# Antibody variants against a Lentzea universal stress protein

The target is a nucleotide-binding universal stress protein of the UspA family, from Lentzea.

Target sequence: MSDNELRPIVVGVDGSAAGAAAFRWAAAEARRWGCSLDAISVWHMDYGVMTNPRAVASGLDPASMEAENRSVLEAATADAEDADVRRILIEGDAKKLLVEMSRDARMLVVGNRGRGTVSELLLGSVSAYCVHHATCPVVVVKTP

Starting antibody Fv, numbered sequentially along each chain: VH: EVTLKESGPALVKPTQTLTLTCTFSGFSKLFNDVFLGWIRQPPGKALEWLANIITPYFKRYNPSLKNRLTISKDTSKNQVVLTMTNMDPVDTATYYCARILLLSFDVWGQGTMVTVSS VL: DIQMTQSPSSLSASVGDRVTITCLASEDISGSLAWYQQKPGKAPKLLIYAAGILQSGVPSRFSGSGSGTDYTLTISSLQPEDFATYYCQQFWDETLTFGGGTKVEIK

Backbone model:
Amino acid sequence: MSDNELRPIVVGVDGSAAGAAAFRWAAAEARRWGCSLDAISVWHMDYGVMTNPRAVASGLDPASMEAENRSVLEAATADAEDADVRRILIEGDAKKLLVEMSRDARMLVVGNRGRGTVSELLLGSVSAYCVHHATCPVVVVKTP
Amino acid sequence: EVTLKESGPALVKPTQTLTLTCTFSGFSKLFNDVFLGWIRQPPGKALEWLANIITPYFKRYNPSLKNRLTISKDTSKNQVVLTMTNMDPVDTATYYCARILLLSFDVWGQGTMVTVSS
Amino acid sequence: DIQMTQSPSSLSASVGDRVTITCLASEDISGSLAWYQQKPGKAPKLLIYAAGILQSGVPSRFSGSGSGTDYTLTISSLQPEDFATYYCQQFWDETLTFGGGTKVEIK
């Protein structure tokens, strides 16, 4: 198959329960549309910390952290059934990248909370940013 | 093991369009995040970045060449294609594709020399 | 665009010398800097990423340091195979830029 498929659904995945629920919902929707699903996990590394020899010696090197984030994305997307999932791990600012990578998408799907979200917030900072700034329809998938 | 190989014409005439292909292998089938860039180097001169492609929808171009460049990715063929229009003798260079990982170009192809002359 | 100013443009050194190459960014790049080695007729090879982290298989005589706008590549004891051209490159901005290169020659 080539790049002439229908516009994809984009889903943000971070290893949280909300991210997993968002993925499952997006996969079902992609199957209904017959389009691909871009499952995007964005992670961040403070490279200033990485110039510290003690941090590198403790296994906090970027390669090890990339491998850990890749494993999380693989696990979070394992139950894709027959959805056409494109797994994308990228380093950067999650808010900006999810909005930018969804510009031509059918929709952007996010959970209502992320890994670093305090429990009393109704909507995590990444999801709130996506709702305000994405140029495609945004679906926020809630968890109890 | 990741490998990259550039292919394309060794000689183009001024005003013609250059099409270069980077063929990649050694990647996991589970992930669709082979991120590639194109870099060129005129003989005896410094490296110059041309374009990156992350997904078929997420691309970046050198602003000074933006109107001349198109990058595309065909994952079914394990290929990335760079097209550069209106070639000029100053565009004579070795053209490389390279993998983007951890904010660096960690794997490079061997390069392909493109000469632009009448 | 972030300009990368590399110095010196060339240097001559003997085997065993300590060599230092400087790369200055026109704005803060927060350690998003790579160093490449290129021998004549060959593709560049990544030496260091994230300003100071050695790529797998690179000898420990190579080291990188710096922060903000000022970055340095050091070869602690120059070997015959280290005579090459070295490039820095920032990966902070969406427009990627390389330094002008530093040619390290036999004295």

All structures and binding changes here are computed by a predictive model, not measured.

## Trial 1: heavy-chain T55S

The heavy-chain T55S change, in CDR-H2, is predicted to hurt binding severely. Threonine only grazes target I88 and M101, yet with serine the model cannot place the antibody reliably. The missing methyl group may help shape the loop, since such light contacts hardly explain so large a loss.

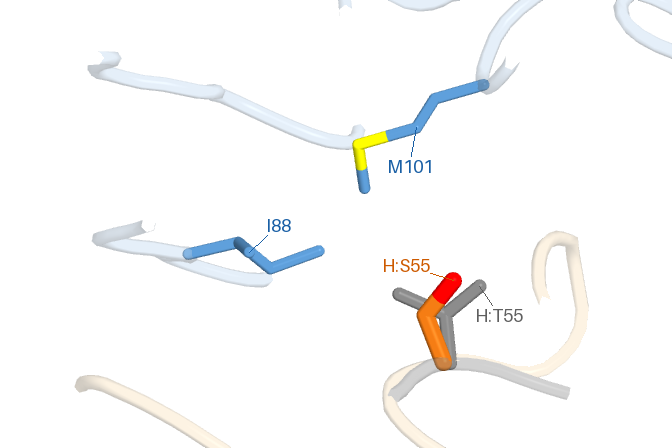
Heavy-chain T55S overlaid on the parent pose near target I88 and M101, with the old side chain gray, the new one orange and target residues blue. These views use one predicted model apiece and draw its polar contacts as dashes; the text counts only contacts that most of the models share.

## Trial 2: heavy-chain L30Y

Relative to the parent sequence, heavy-chain L30Y seems to disfavor complex formation in the model. This CDR-H1 leucine rests against target E74 and R87, and its backbone hydrogen-bonds to R87. The tyrosine variant has no dependable docking arrangement, perhaps because the larger, rigid ring fits poorly.

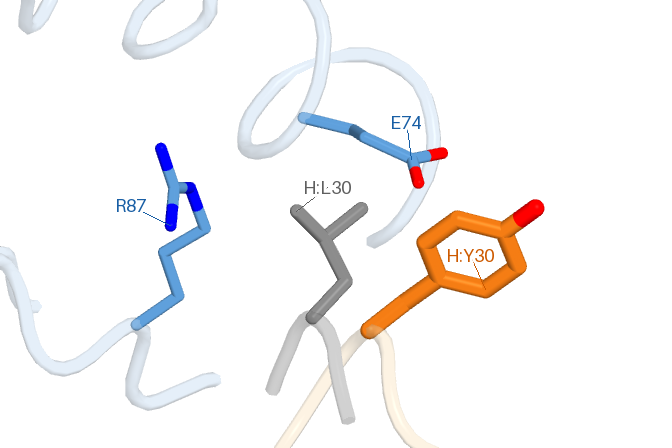
Heavy-chain L30Y beside target E74 and R87.

## Trial 3: heavy-chain F31R and light-chain S32F

If heavy-chain F31R and light-chain S32F are made, binding is expected to be far poorer. Heavy-chain F31, in CDR-H1, lies against target R70, L73, E74 and R87, while light-chain S32, in CDR-L1, just brushes target Y47. The variant's placement is uncertain. Putting a positive charge near two target arginines is a plausible cause, but the mutations' effects cannot be separated.

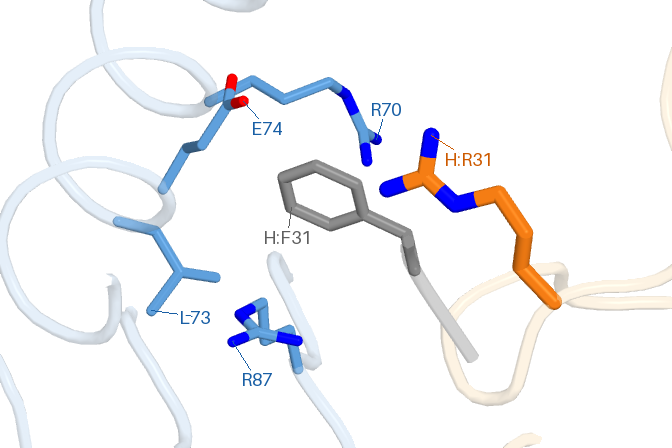
Heavy-chain F31R overlaid on the parent pose, with target R70, L73, E74 and R87.

## Trial 4: light-chain I53F

The model says light-chain I53F strengthens the interface. Isoleucine at this CDR-L2 position contacts only target P62, whereas phenylalanine also reaches M50, V56 and D61. The broader ring probably buries nonpolar surface that isoleucine leaves exposed. Elsewhere, heavy-chain L103 gains contact with target E91. I53F joins the parent sequence.

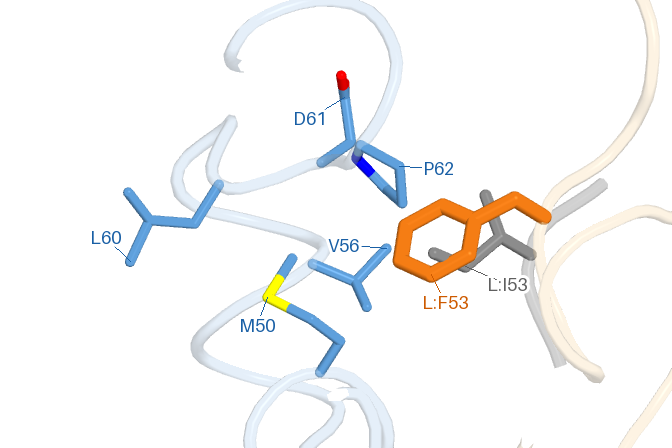
Light-chain I53F among target M50, V56, L60, D61 and P62.

## Trial 5: light-chain S32A

The light-chain S32A change hurts predicted binding. Serine makes marginal contact with target Y47, and alanine has no consistent partner on the target. The hydroxyl may support the local structure of CDR-L1, but the contacts alone say little about the loss.

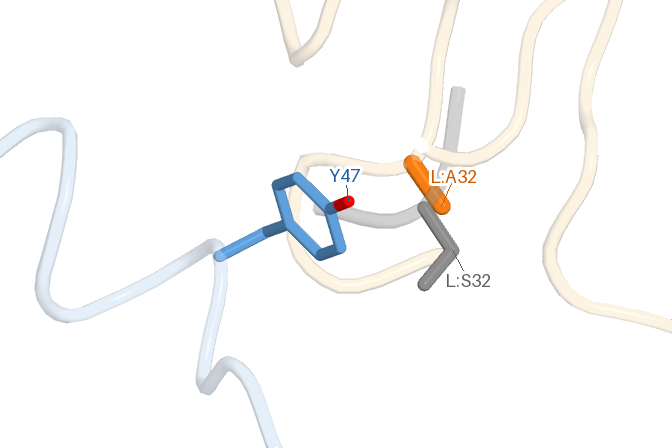
Light-chain S32A near target Y47.

## Trial 6: heavy-chain L103K

Relative to the parent sequence, heavy-chain L103K is predicted to favor complex formation. Leucine in CDR-H3 sits against target Y47 and E91. Lysine instead forms a salt bridge with E91, on a target strand, while heavy-chain F35 loses its packing against target L89. Pairing the acidic side chain with a positive charge plausibly outweighs the lost packing. L103K is carried forward.

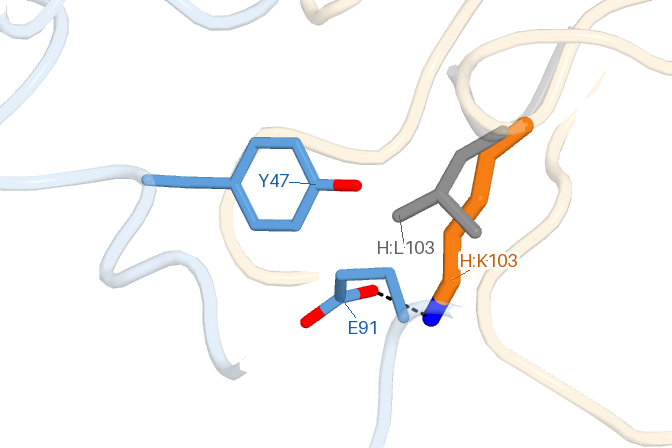
Heavy-chain L103K with target Y47 and E91.

## Trial 7: heavy-chain L102T

If heavy-chain L102T is made, modelled binding is poorer. This CDR-H3 leucine covers target W43 and the helical residues P62, A63 and E66, but the shorter, more polar threonine only skims P62. Heavy-chain F58 also loses contact with target I90. Heavy-chain N32 and D33 gain hydrogen bonds to the target backbone, apparently too little to repay the lost hydrophobic contact.

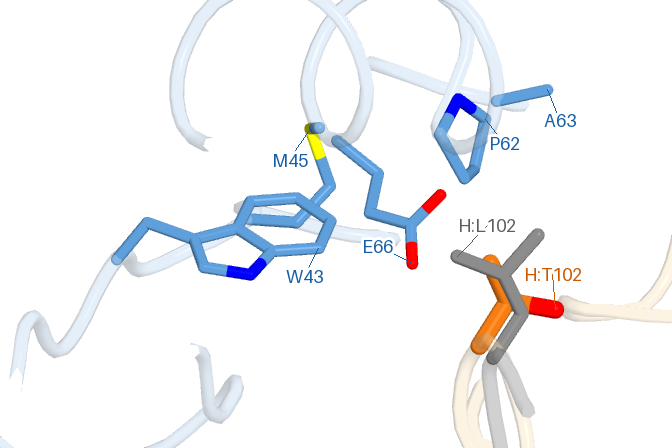
Heavy-chain L102T facing target W43, M45, P62, A63 and E66.

## Trial 8: heavy-chain F35M and L102F

According to the model, heavy-chain F35M and L102F together strengthen the interface. In CDR-H1, F35 only grazes target I88 and L89, and methionine makes no lasting contact. F102 retains target P62, A63 and E66 but gives up W43.

Neighboring contacts shift too. Heavy-chain D33 gains packing against target I88 and a hydrogen bond to the L89 backbone, and heavy-chain I54 meets target I90. Meanwhile, heavy-chain F31 leaves target E74, and heavy-chain K103 loses its salt bridge. The antibody may sit better along the target strand, though neither mutation can be credited alone. Both enter the parent sequence.

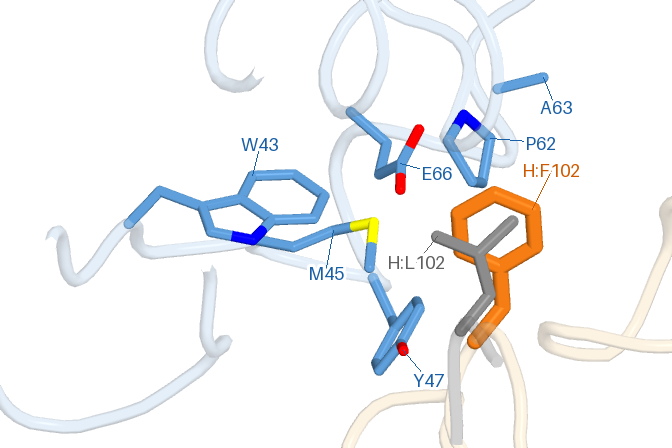
Heavy-chain L102F with target W43, M45, Y47, P62, A63 and E66.

## Trial 9: heavy-chain F31D and K103Y

The combined heavy-chain F31D and K103Y change is predicted to hurt binding greatly. In the parent sequence, F31 contacts target R70, L73 and R87, and K103 lies against target Y47. The variant yields no trustworthy complex. Aspartate could complement the arginines but cannot replace the ring's nonpolar surface. Both charged replacements of F31 accompany large losses, which suggests that packing matters here, although each comes with a second mutation.

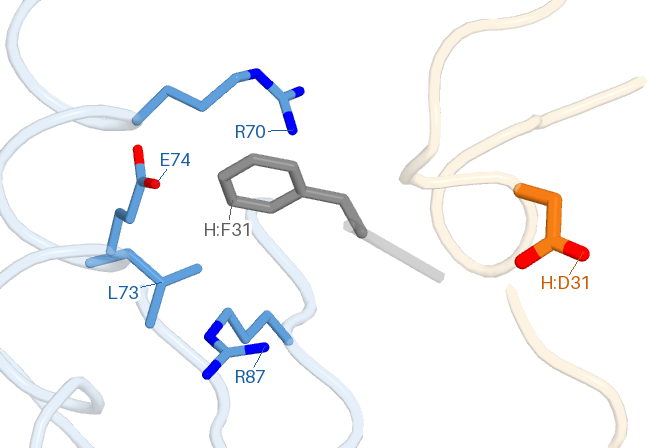
Heavy-chain F31D overlaid on the parent pose, with target R70, L73, E74 and R87.

## Trial 10: light-chain Y49I

Compared with the parent sequence, light-chain Y49I seems to disfavor the modelled complex. Either side chain at this framework position contacts target P62, so the explanation may lie elsewhere. Light-chain A50 and F91 gain contacts with target M50 and Y47, respectively. However, heavy-chain N32 loses its backbone hydrogen bond with target R87, and heavy-chain D33 loses its salt bridge to target R70 and its packing against I88. Tyrosine may help orient the antibody so that CDR-H1 stays engaged.

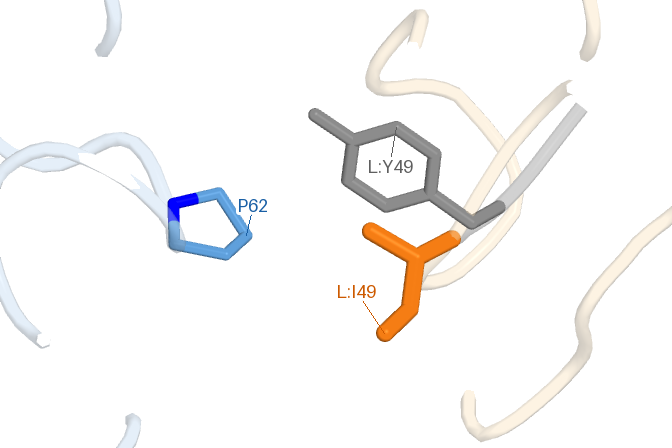
Light-chain Y49I beside target P62.

## Trial 11: heavy-chain L30S

With heavy-chain L30S, binding is expected to be poorer. Serine makes a backbone hydrogen bond to target R87 but lacks leucine's packing against E74 and R87. Heavy-chain F31 regains target E74 and heavy-chain K103 regains its salt bridge with target E91, yet these do not compensate. Together with L30Y, this suggests a preference for a medium-sized hydrophobic side chain.

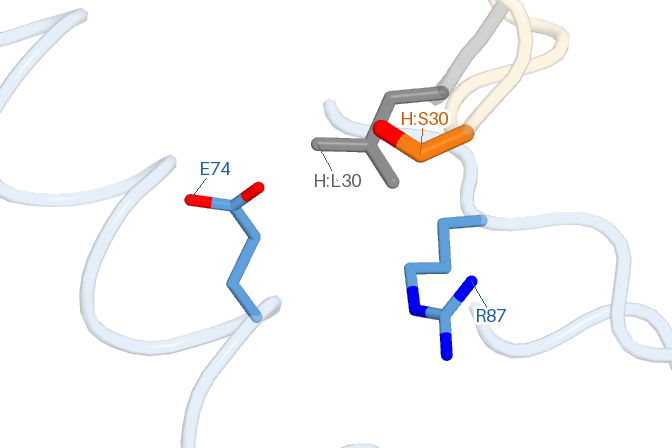
Heavy-chain L30S beside target E74 and R87.

## Trial 12: heavy-chain Y57I and light-chain F53N

The model says heavy-chain Y57I with light-chain F53N weakens the interface. In CDR-H2, isoleucine keeps target P8 and D104 and exchanges M101 for A105. Light-chain N53 keeps only target P62, losing M50, V56 and D61. Heavy-chain F58 gains contact with target E100, and heavy-chain K103 pairs with target E91. Trial 4 makes the lost light-chain ring a likely contributor, but Y57I may share responsibility.

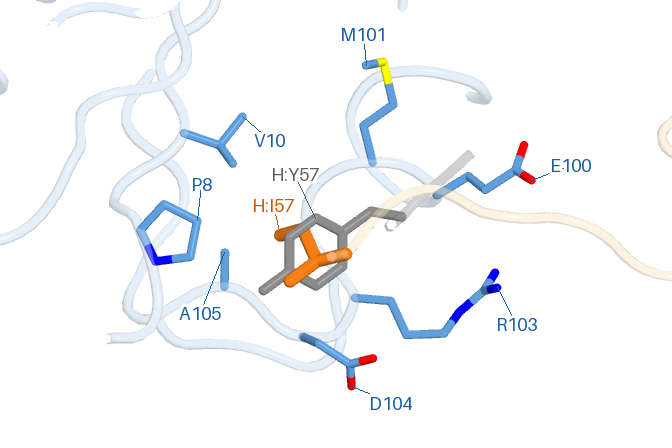
Heavy-chain Y57I among target residues including P8, M101, D104 and A105.

## Trial 13: heavy-chain D33T

The heavy-chain D33T change sharply reduces predicted binding. This CDR-H1 aspartate forms a salt bridge with target R70, lies against I88 and hydrogen-bonds to the L89 backbone. Neutral threonine merely rests on target R87. Heavy-chain L30 also loses target E74, and heavy-chain F31 loses target R70 and L73, although heavy-chain F58 gains target E100. The carboxylate appears to anchor the surrounding loop.

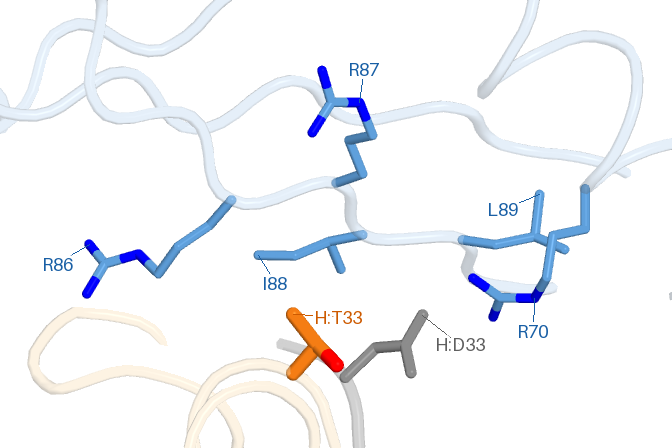
Heavy-chain D33T with target R70, R86, R87, I88 and L89.

## Trial 14: light-chain S30T

Relative to the parent sequence, light-chain S30T seems to leave predicted complex formation essentially unaffected. In CDR-L1, serine lightly touches target Y47 and G48, while threonine's backbone hydrogen-bonds to that of G48. Heavy-chain Y57 loses contact with target P8, possibly offsetting the gain. The mutation is not carried forward.

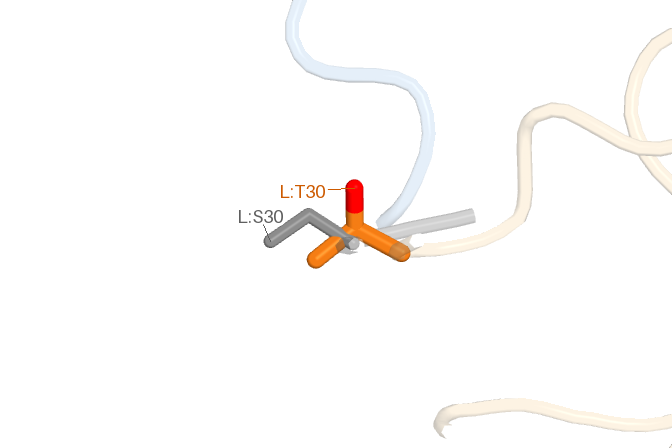
Light-chain S30T, with no target residue near enough to be drawn.

## The resulting design

The best design combines light-chain I53F with heavy-chain F35M, L102F and L103K. It is predicted to bind far better than the starting antibody, and its interface is modelled with confidence.

Final sequence: VH: EVTLKESGPALVKPTQTLTLTCTFSGFSKLFNDVMLGWIRQPPGKALEWLANIITPYFKRYNPSLKNRLTISKDTSKNQVVLTMTNMDPVDTATYYCARILFKSFDVWGQGTMVTVSS VL: DIQMTQSPSSLSASVGDRVTITCLASEDISGSLAWYQQKPGKAPKLLIYAAGFLQSGVPSRFSGSGSGTDYTLTISSLQPEDFATYYCQQFWDETLTFGGGTKVEIK

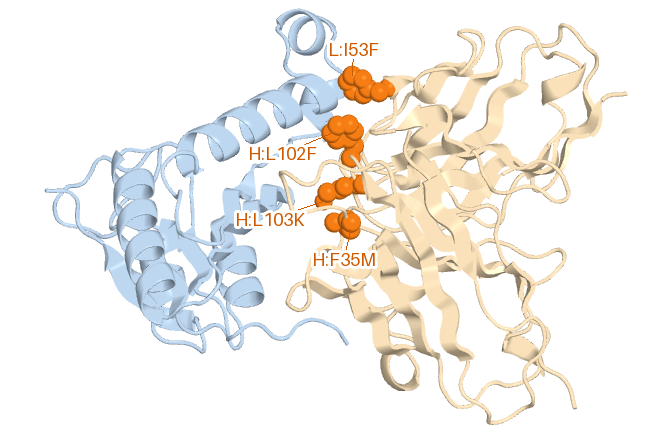
The final complex, with the target pale blue, the antibody pale orange and side chains that differ from the start as orange spheres.

## What this target wants from a binder

The predictions favor CDR-H1 seated against the target's R86–I90 strand and neighboring helix. On the heavy chain, this means leucine at 30, probably phenylalanine at 31, backbone pairing at 32 and aspartate at 33. In CDR-H2, threonine is preferred to serine at 55, I54, Y57 and F58 cover largely nonpolar surface, and R60 pairs with target E100.

Around target P62, the predictions favor large hydrophobic or aromatic side chains: light-chain Y49 and F53, and leucine or phenylalanine at heavy-chain 102. Lysine outperforms leucine at heavy-chain 103, although its salt bridge comes and goes and is absent from the final model.

Predicted binding suffers when these packing residues shrink, heavy-chain L30 grows to tyrosine, heavy-chain D33 becomes threonine or light-chain S32 loses its hydroxyl. Charge at heavy-chain 31 also looks best avoided, though that evidence comes only from paired mutations.